Interviewer: A phenylalanine sits on a strand beside a long helix in our target, a YokE-like PH domain-containing protein, and a 69-residue minibinder is modelled across both.

The target sequence: MDSIPVRFPEIYQGLADAEGVLRISSDALTLEYQVKDNLIGVVKSGVSTAVIPFDHIDEVDFRSKFLWTSLNIRVDSMQIVGDVPGAKQGAIKLKIPRRYKREAAEIAHEASIRSSQSKLDRLEGDADAL

The starting binder: DEELLRLANGPLISPEDQERIRALARASPRARAIVEAFFGVAPEDLSGVRPHPPDLQRLIRLLERVVAQ

Predicted starting complex, target first:
Amino acid sequence: MDSIPVRFPEIYQGLADAEGVLRISSDALTLEYQVKDNLIGVVKSGVSTAVIPFDHIDEVDFRSKFLWTSLNIRVDSMQIVGDVPGAKQGAIKLKIPRRYKREAAEIAHEASIRSSQSKLDRLEGDADAL
Amino acid sequence: DEELLRLANGPLISPEDQERIRALARASPRARAIVEAFFGVAPEDLSGVRPHPPDLQRLIRLLERVVAQ
Repeated sequence: MDSIPVRFPEIYQGLADAEGVLRISSDALTLEYQVKDNLIGVVKSGVSTAVIPFDHIDEVDFRSKFLWTSLNIRVDSMQIVGDVPGAKQGAIKLKIPRRYKREAAEIAHEASIRSSQSKLDRLEGDADAL
Repeated sequence: DEELLRLANGPLISPEDQERIRALARASPRARAIVEAFFGVAPEDLSGVRPHPPDLQRLIRLLERVVAQ
């Protein structure tokens, strides 16, 4: 399973809503989303895309509660996620429908492994060059 | 759900491994920089971090190599 639907937690103090798709590829997580105004229910933006390369991911944290499953993704640069709704200090939170909780866990697992392996490859290479 | 949490997040770093990493970071500024780059936090803040065990062991071996230089 390469993609899952996502929603963003309360944004603009509930005045806007956002939903999209989180996709995993060989090189990155990709987040495609739209924001719409809750007051009139009209989509306020076209589709936006954030590309999150694995070597910029500091943490992918999976949570599963009674009613909600979530993915928290922290990155090492706000430039990567600066336009994502609710992004703070390089972190984003995505809510996942319960029926996709296994797929979300699998994406989190794969992203974590690829992130740590990419970082280790770089850090080992840097150490060897000195 | 507990199976999925273990799948997605990995186990916490054992206190023994946390202390090993802190000791290596104290012994070498290069090792400390590597720890911060890999985890995104300082060596003193590892209590909540959940790396996958093979990657953790690979990191520790790298740190040991750097300190030995």

Designer: That residue is the target's Phe62. Every structure and outcome here is computed, not measured.

Interviewer: Each trial alters the template, the best binder so far. Does methionine in place of Leu62 leave affinity intact?

Designer: No, predicted affinity drops. From the binder's fourth helix, leucine rests against target Leu123 and Glu124. Methionine also reaches Leu120, but binder Asn9 loses its hydrogen bond to the target's Phe62 backbone, which may outweigh that gain.

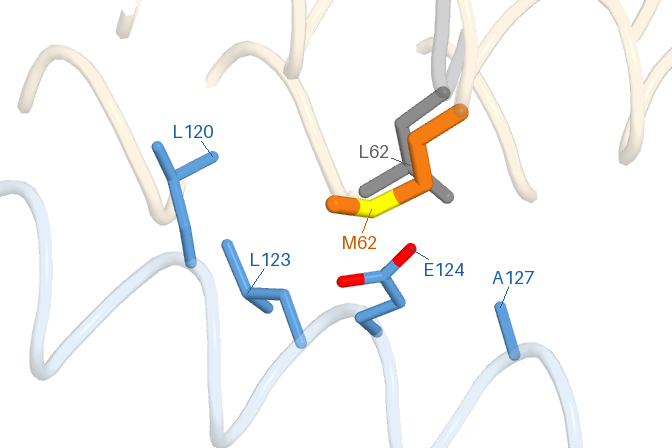
Methionine (orange) in place of Leu62 (gray), with target Leu120, Leu123, Glu124 and Ala127 in blue. The close-ups each come from a single predicted structure, whose polar contacts are dashed; only those that persist from model to model count as bonds in the text.

Interviewer: How's binding affected by tyrosine in place of Leu7?

Designer: Positively, in the prediction, so this becomes the template. Tyrosine keeps this first-helix position's packing and backbone hydrogen bond with target His109, and adds Ala105 and Glu106. Its broad ring probably covers more of the helix surface.

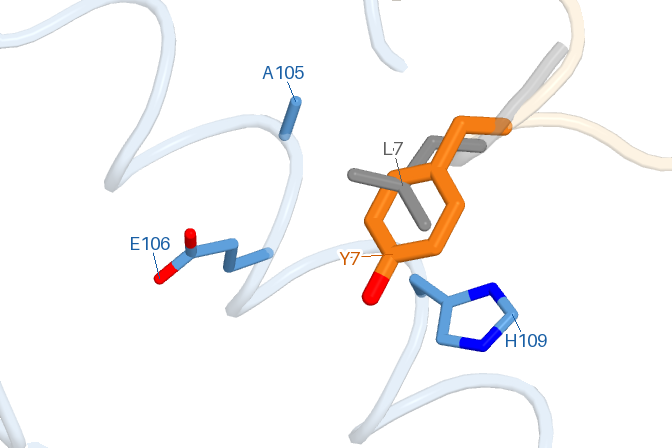
Tyrosine in place of Leu7, with target Ala105, Glu106 and His109.

Interviewer: Predict which way glutamate in place of Leu5 shifts affinity.

Designer: Neither way; affinity is likely unchanged, and the template stays. Glutamate still meets target Phe62, adding contact with Arg63, a hydrogen bond to the Ser64 backbone and a salt bridge with Lys65. The cost of shedding water may cancel those gains.

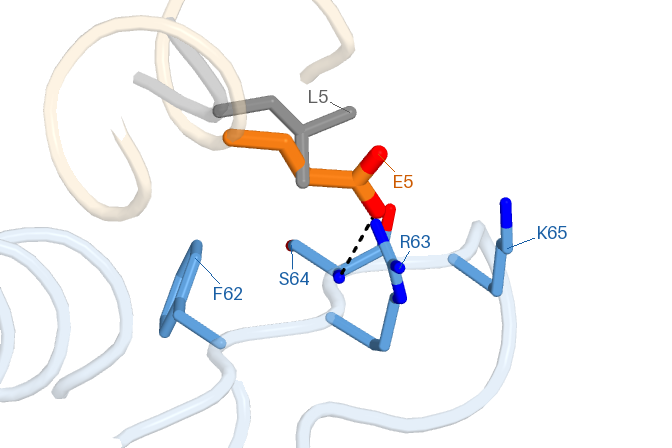
Glutamate in place of Leu5, with target Phe62, Arg63, Ser64 and Lys65.

Interviewer: Does glutamine in place of Pro54 preserve affinity?

Designer: No, predicted affinity falls sharply. This fourth-helix proline has no lasting target contact, and glutamine only grazes target Ile113 and Gln117. Those contacts explain little; perhaps proline's rigidity sets up the helix.

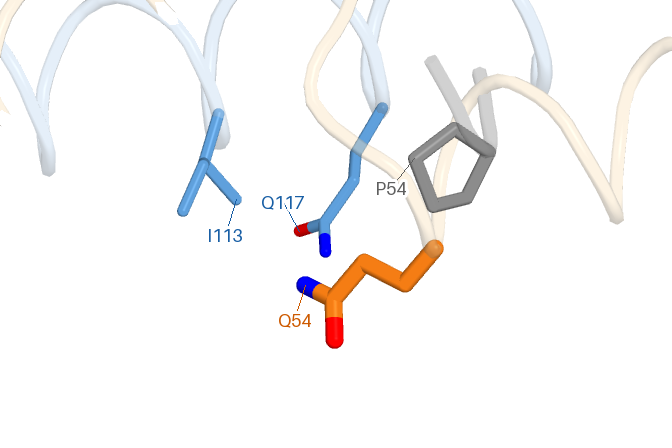
Glutamine in place of Pro54, with target Ile113 and Gln117.

Interviewer: How does binding respond to tyrosine in place of Ala8?

Designer: Very negatively, as modelled. Alanine tucks between target Phe62 and Ala105. Tyrosine leaves Phe62 to lie against Ala105, Glu106 and His109, while binder Leu4 loses target Arg102 and Ala105. The ring seems too large for alanine's niche.

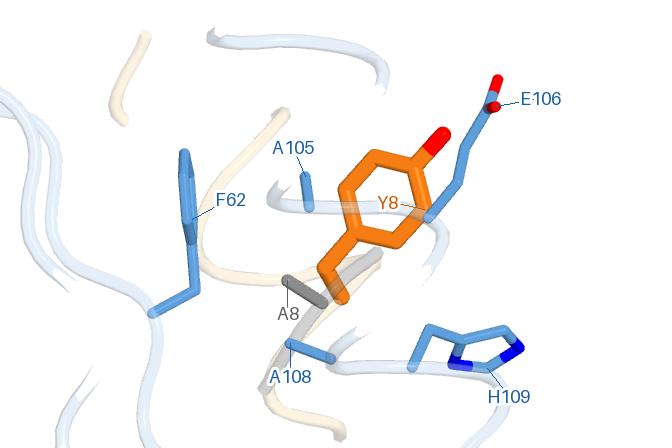
Tyrosine in place of Ala8, with target Phe62, Ala105, Glu106 and His109.

Interviewer: Which direction do you predict for methionine in place of Asn9?

Designer: Downward; affinity likely drops steeply. Asparagine lies against target Phe62 and hydrogen-bonds to its backbone. Methionine, lacking the amide, contacts target Ser112 instead, and the binder shifts position. That suggests the bond anchors the first helix.

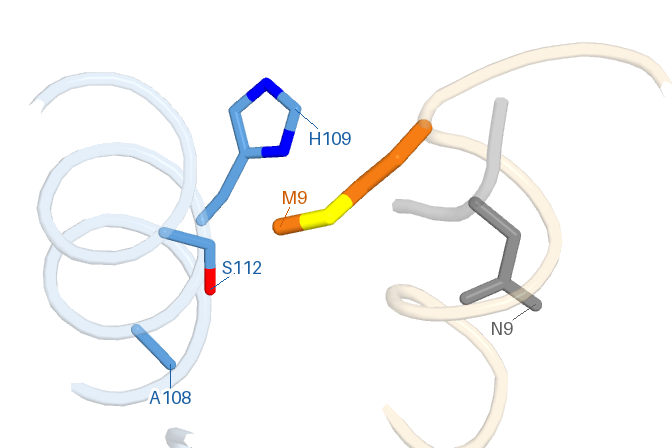
Methionine in place of Asn9, with the old binder laid onto the new pose beside target Ala108, His109 and Ser112.

Interviewer: Does serine in place of Asp55 leave affinity intact?

Designer: Yes, predicted affinity holds, and the template stays. Aspartate, in the fourth helix, sits against target Ser116, whereas serine just brushes Ser116 and Leu120. That packing apparently contributes little.

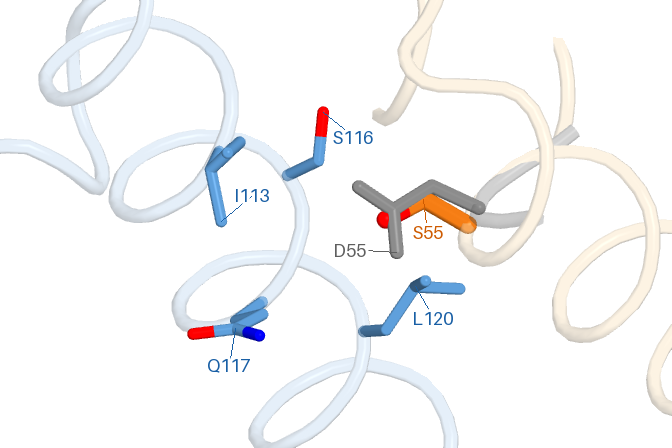
Serine in place of Asp55, with target Ile113, Ser116, Gln117 and Leu120.

Interviewer: How's binding affected by valine in place of Ala8?

Designer: Negatively, by the prediction. Valine keeps target Phe62 and Ala105 and adds Ala108, but binder Asn9 loses its bond to the strand, and Leu4 and Tyr7 lose some packing. Even modest bulk appears to disturb the neighbours.

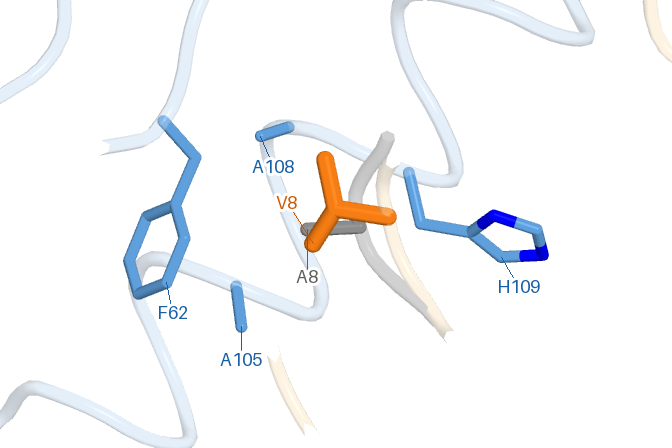
Valine in place of Ala8, with target Phe62, Ala105, Ala108 and His109.

Interviewer: Predict the shift with arginine in place of Asp55.

Designer: Downward; affinity likely drops. Arginine keeps target Ser116, reaches Leu120 and hydrogen-bonds to Gln117, so its own contacts don't explain the loss. Since serine is tolerated, I suspect bulk, or positive charge near binder Arg58.

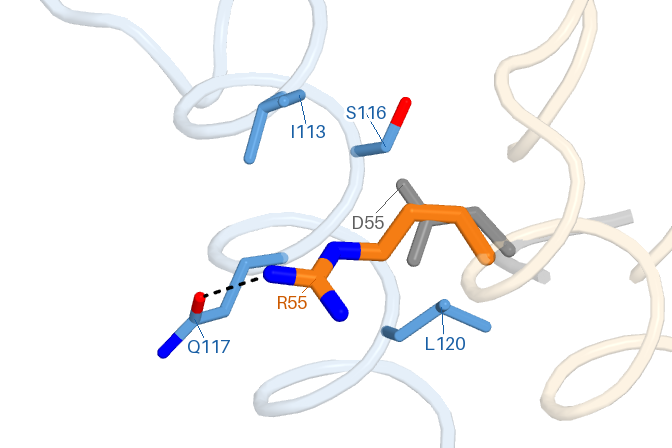
Arginine in place of Asp55, with target Ser116, Gln117 and Leu120.

Interviewer: Does affinity hold with threonine in place of Ala8?

Designer: No, computed affinity drops. Threonine touches target Phe62 and Ala105 as alanine does, but binder Asn9 again loses its bond to the strand. Tyrosine, valine and threonine all fare worse, which points to limited room.

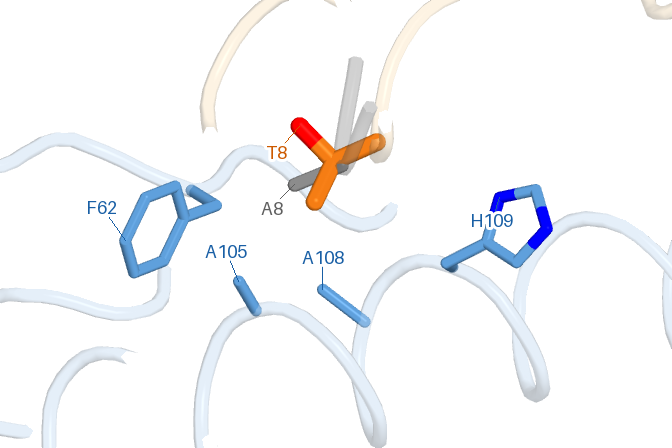
Threonine in place of Ala8, with target Phe62, Ala105, Ala108 and His109.

Interviewer: How's binding affected by asparagine in place of Phe39?

Designer: It isn't, really, in the prediction, so phenylalanine stays. Either side chain only skims target Asp58 and Arg74 from the third helix, suggesting a peripheral position.

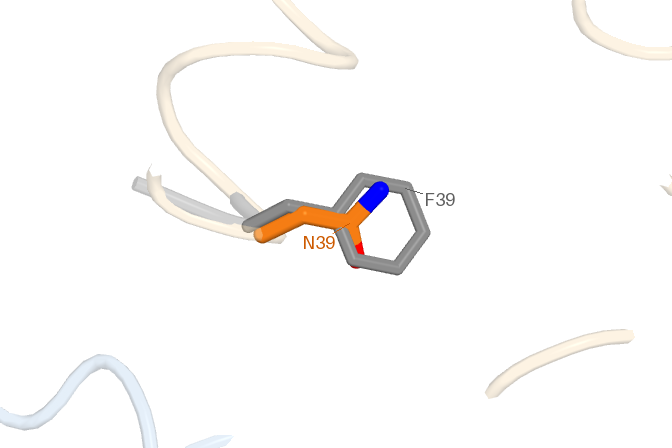
Asparagine in place of Phe39, with no target residue close enough to draw.

Interviewer: Which way should lysine in place of Arg58 move affinity?

Designer: Downward; predicted affinity falls a long way. Both lean on target Leu120 and form salt bridges with Asp121 and Glu124, so these contacts leave the drop unexplained. Arginine's flat guanidinium group may span the two acids better.

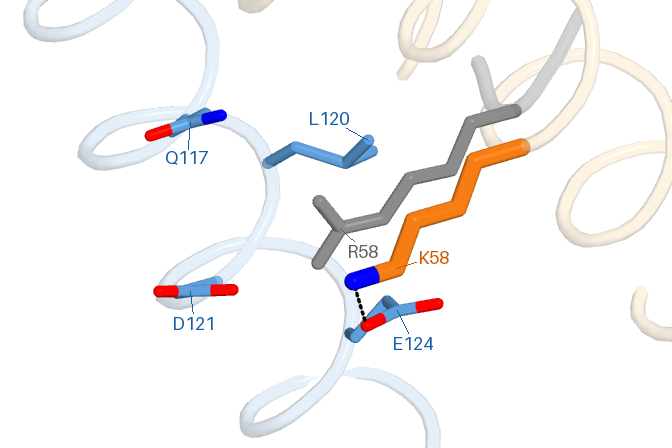
Lysine in place of Arg58, with target Leu120, Asp121 and Glu124.

Interviewer: Does proline in place of Leu62 leave affinity intact?

Designer: No, expected affinity is far lower. Leucine meets target Leu123 and Glu124, but the proline variant can't be placed reliably, so its contacts are unknown. Proline lacks a backbone amide hydrogen and probably disrupts the fourth helix here.

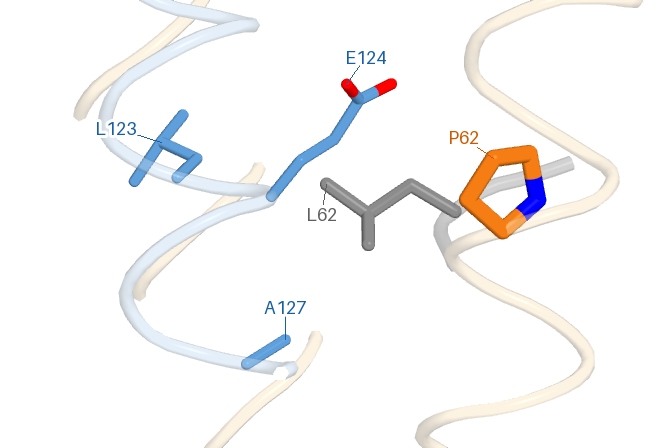
Proline in place of Leu62, laid onto the earlier design's pose, with target Leu123, Glu124 and Ala127.

Interviewer: How's binding affected by valine in place of Pro51?

Designer: Positively, as modelled, making this the template. Neither loop residue holds a target contact. However, binder His52 gains a hydrogen bond to target Ser112, and binder Phe38 gains packing with target Lys119 and Leu123, while binder Ile34 and Ala37 lose Leu123. A freer loop may let the interface resettle.

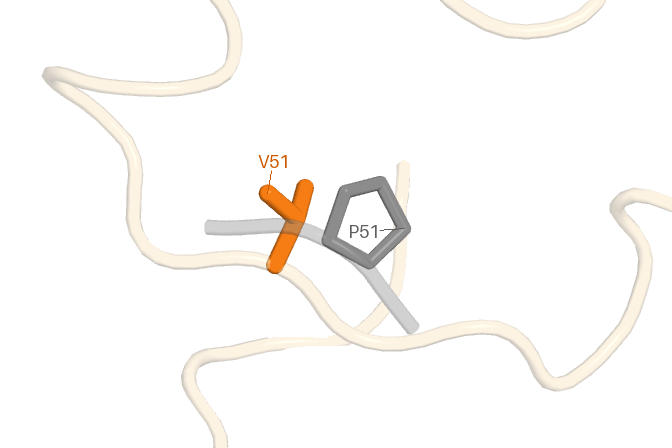
Valine in place of Pro51, with no target residue close enough to draw.

Interviewer: On this template, predict the shift with glutamate in place of Leu5.

Designer: Neither direction; affinity is likely unchanged, so leucine stays. Glutamate again keeps target Phe62 and adds Arg63, the Ser64 backbone and Lys65. Extra polar contacts need not bring a net benefit.

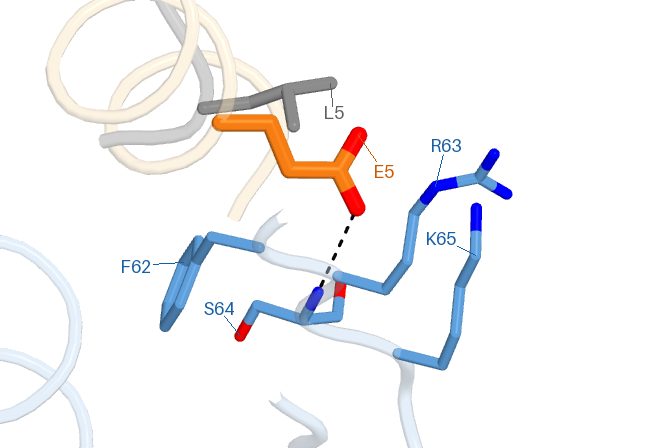
Glutamate in place of Leu5, with target Phe62, Arg63, Ser64 and Lys65.

Interviewer: Does leucine in place of Arg30 preserve affinity?

Designer: Yes, predicted affinity is about the same, and the replacement isn't kept. From the third helix, arginine hardly reaches target Leu130, while leucine settles against it. That residue ends the target chain and may be too mobile to matter.

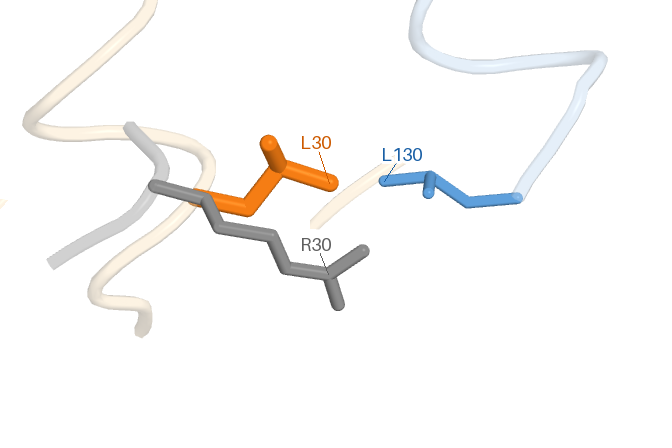
Leucine in place of Arg30, with target Leu130.

Interviewer: Which design comes out best?

Designer: The one with tyrosine in place of Leu7 and valine in place of Pro51. It is predicted to bind far better than the start, with a confidently modelled interface.

Its sequence: DEELLRYANGPLISPEDQERIRALARASPRARAIVEAFFGVAPEDLSGVRVHPPDLQRLIRLLERVVAQ

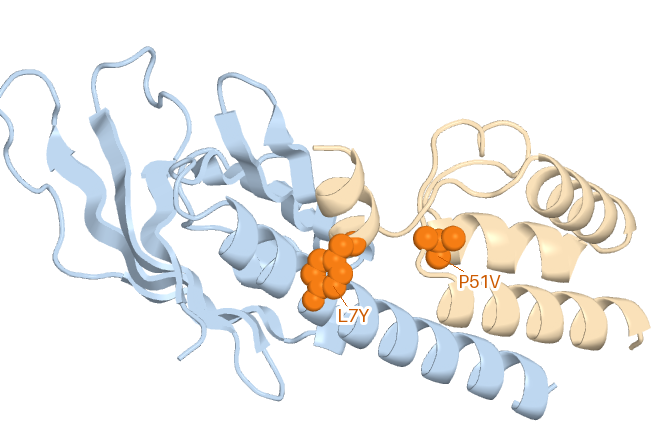
The final complex, with the target pale blue, the binder pale orange, and binder Tyr7 and Val51 as orange spheres.

Interviewer: What does this target want from a binder?

Designer: The predictions favor two grips. Around target Phe62 and Ala105, the binder supplies hydrophobic Leu4, tiny Ala8 and the Asn9 amide bonded to the strand, with aromatic Tyr7 against target His109. Farther along, binder Phe38, Leu59 and Leu62 cover target Leu120 and Leu123, while binder Arg58 pairs with target Asp121 and Glu124, and binder Arg65 with target Asp128. Between the grips, binder His52 bonds to target Ser112, with valine favored at binder position 51 and proline at 54.

Binder positions 5, 30 and 39 tolerate the replacements tried, and 55 accepts serine. The predictions argue against enlarging Ala8, removing the Asn9 amide, putting arginine at 55 or lysine at 58, and trading Leu62 for methionine or proline.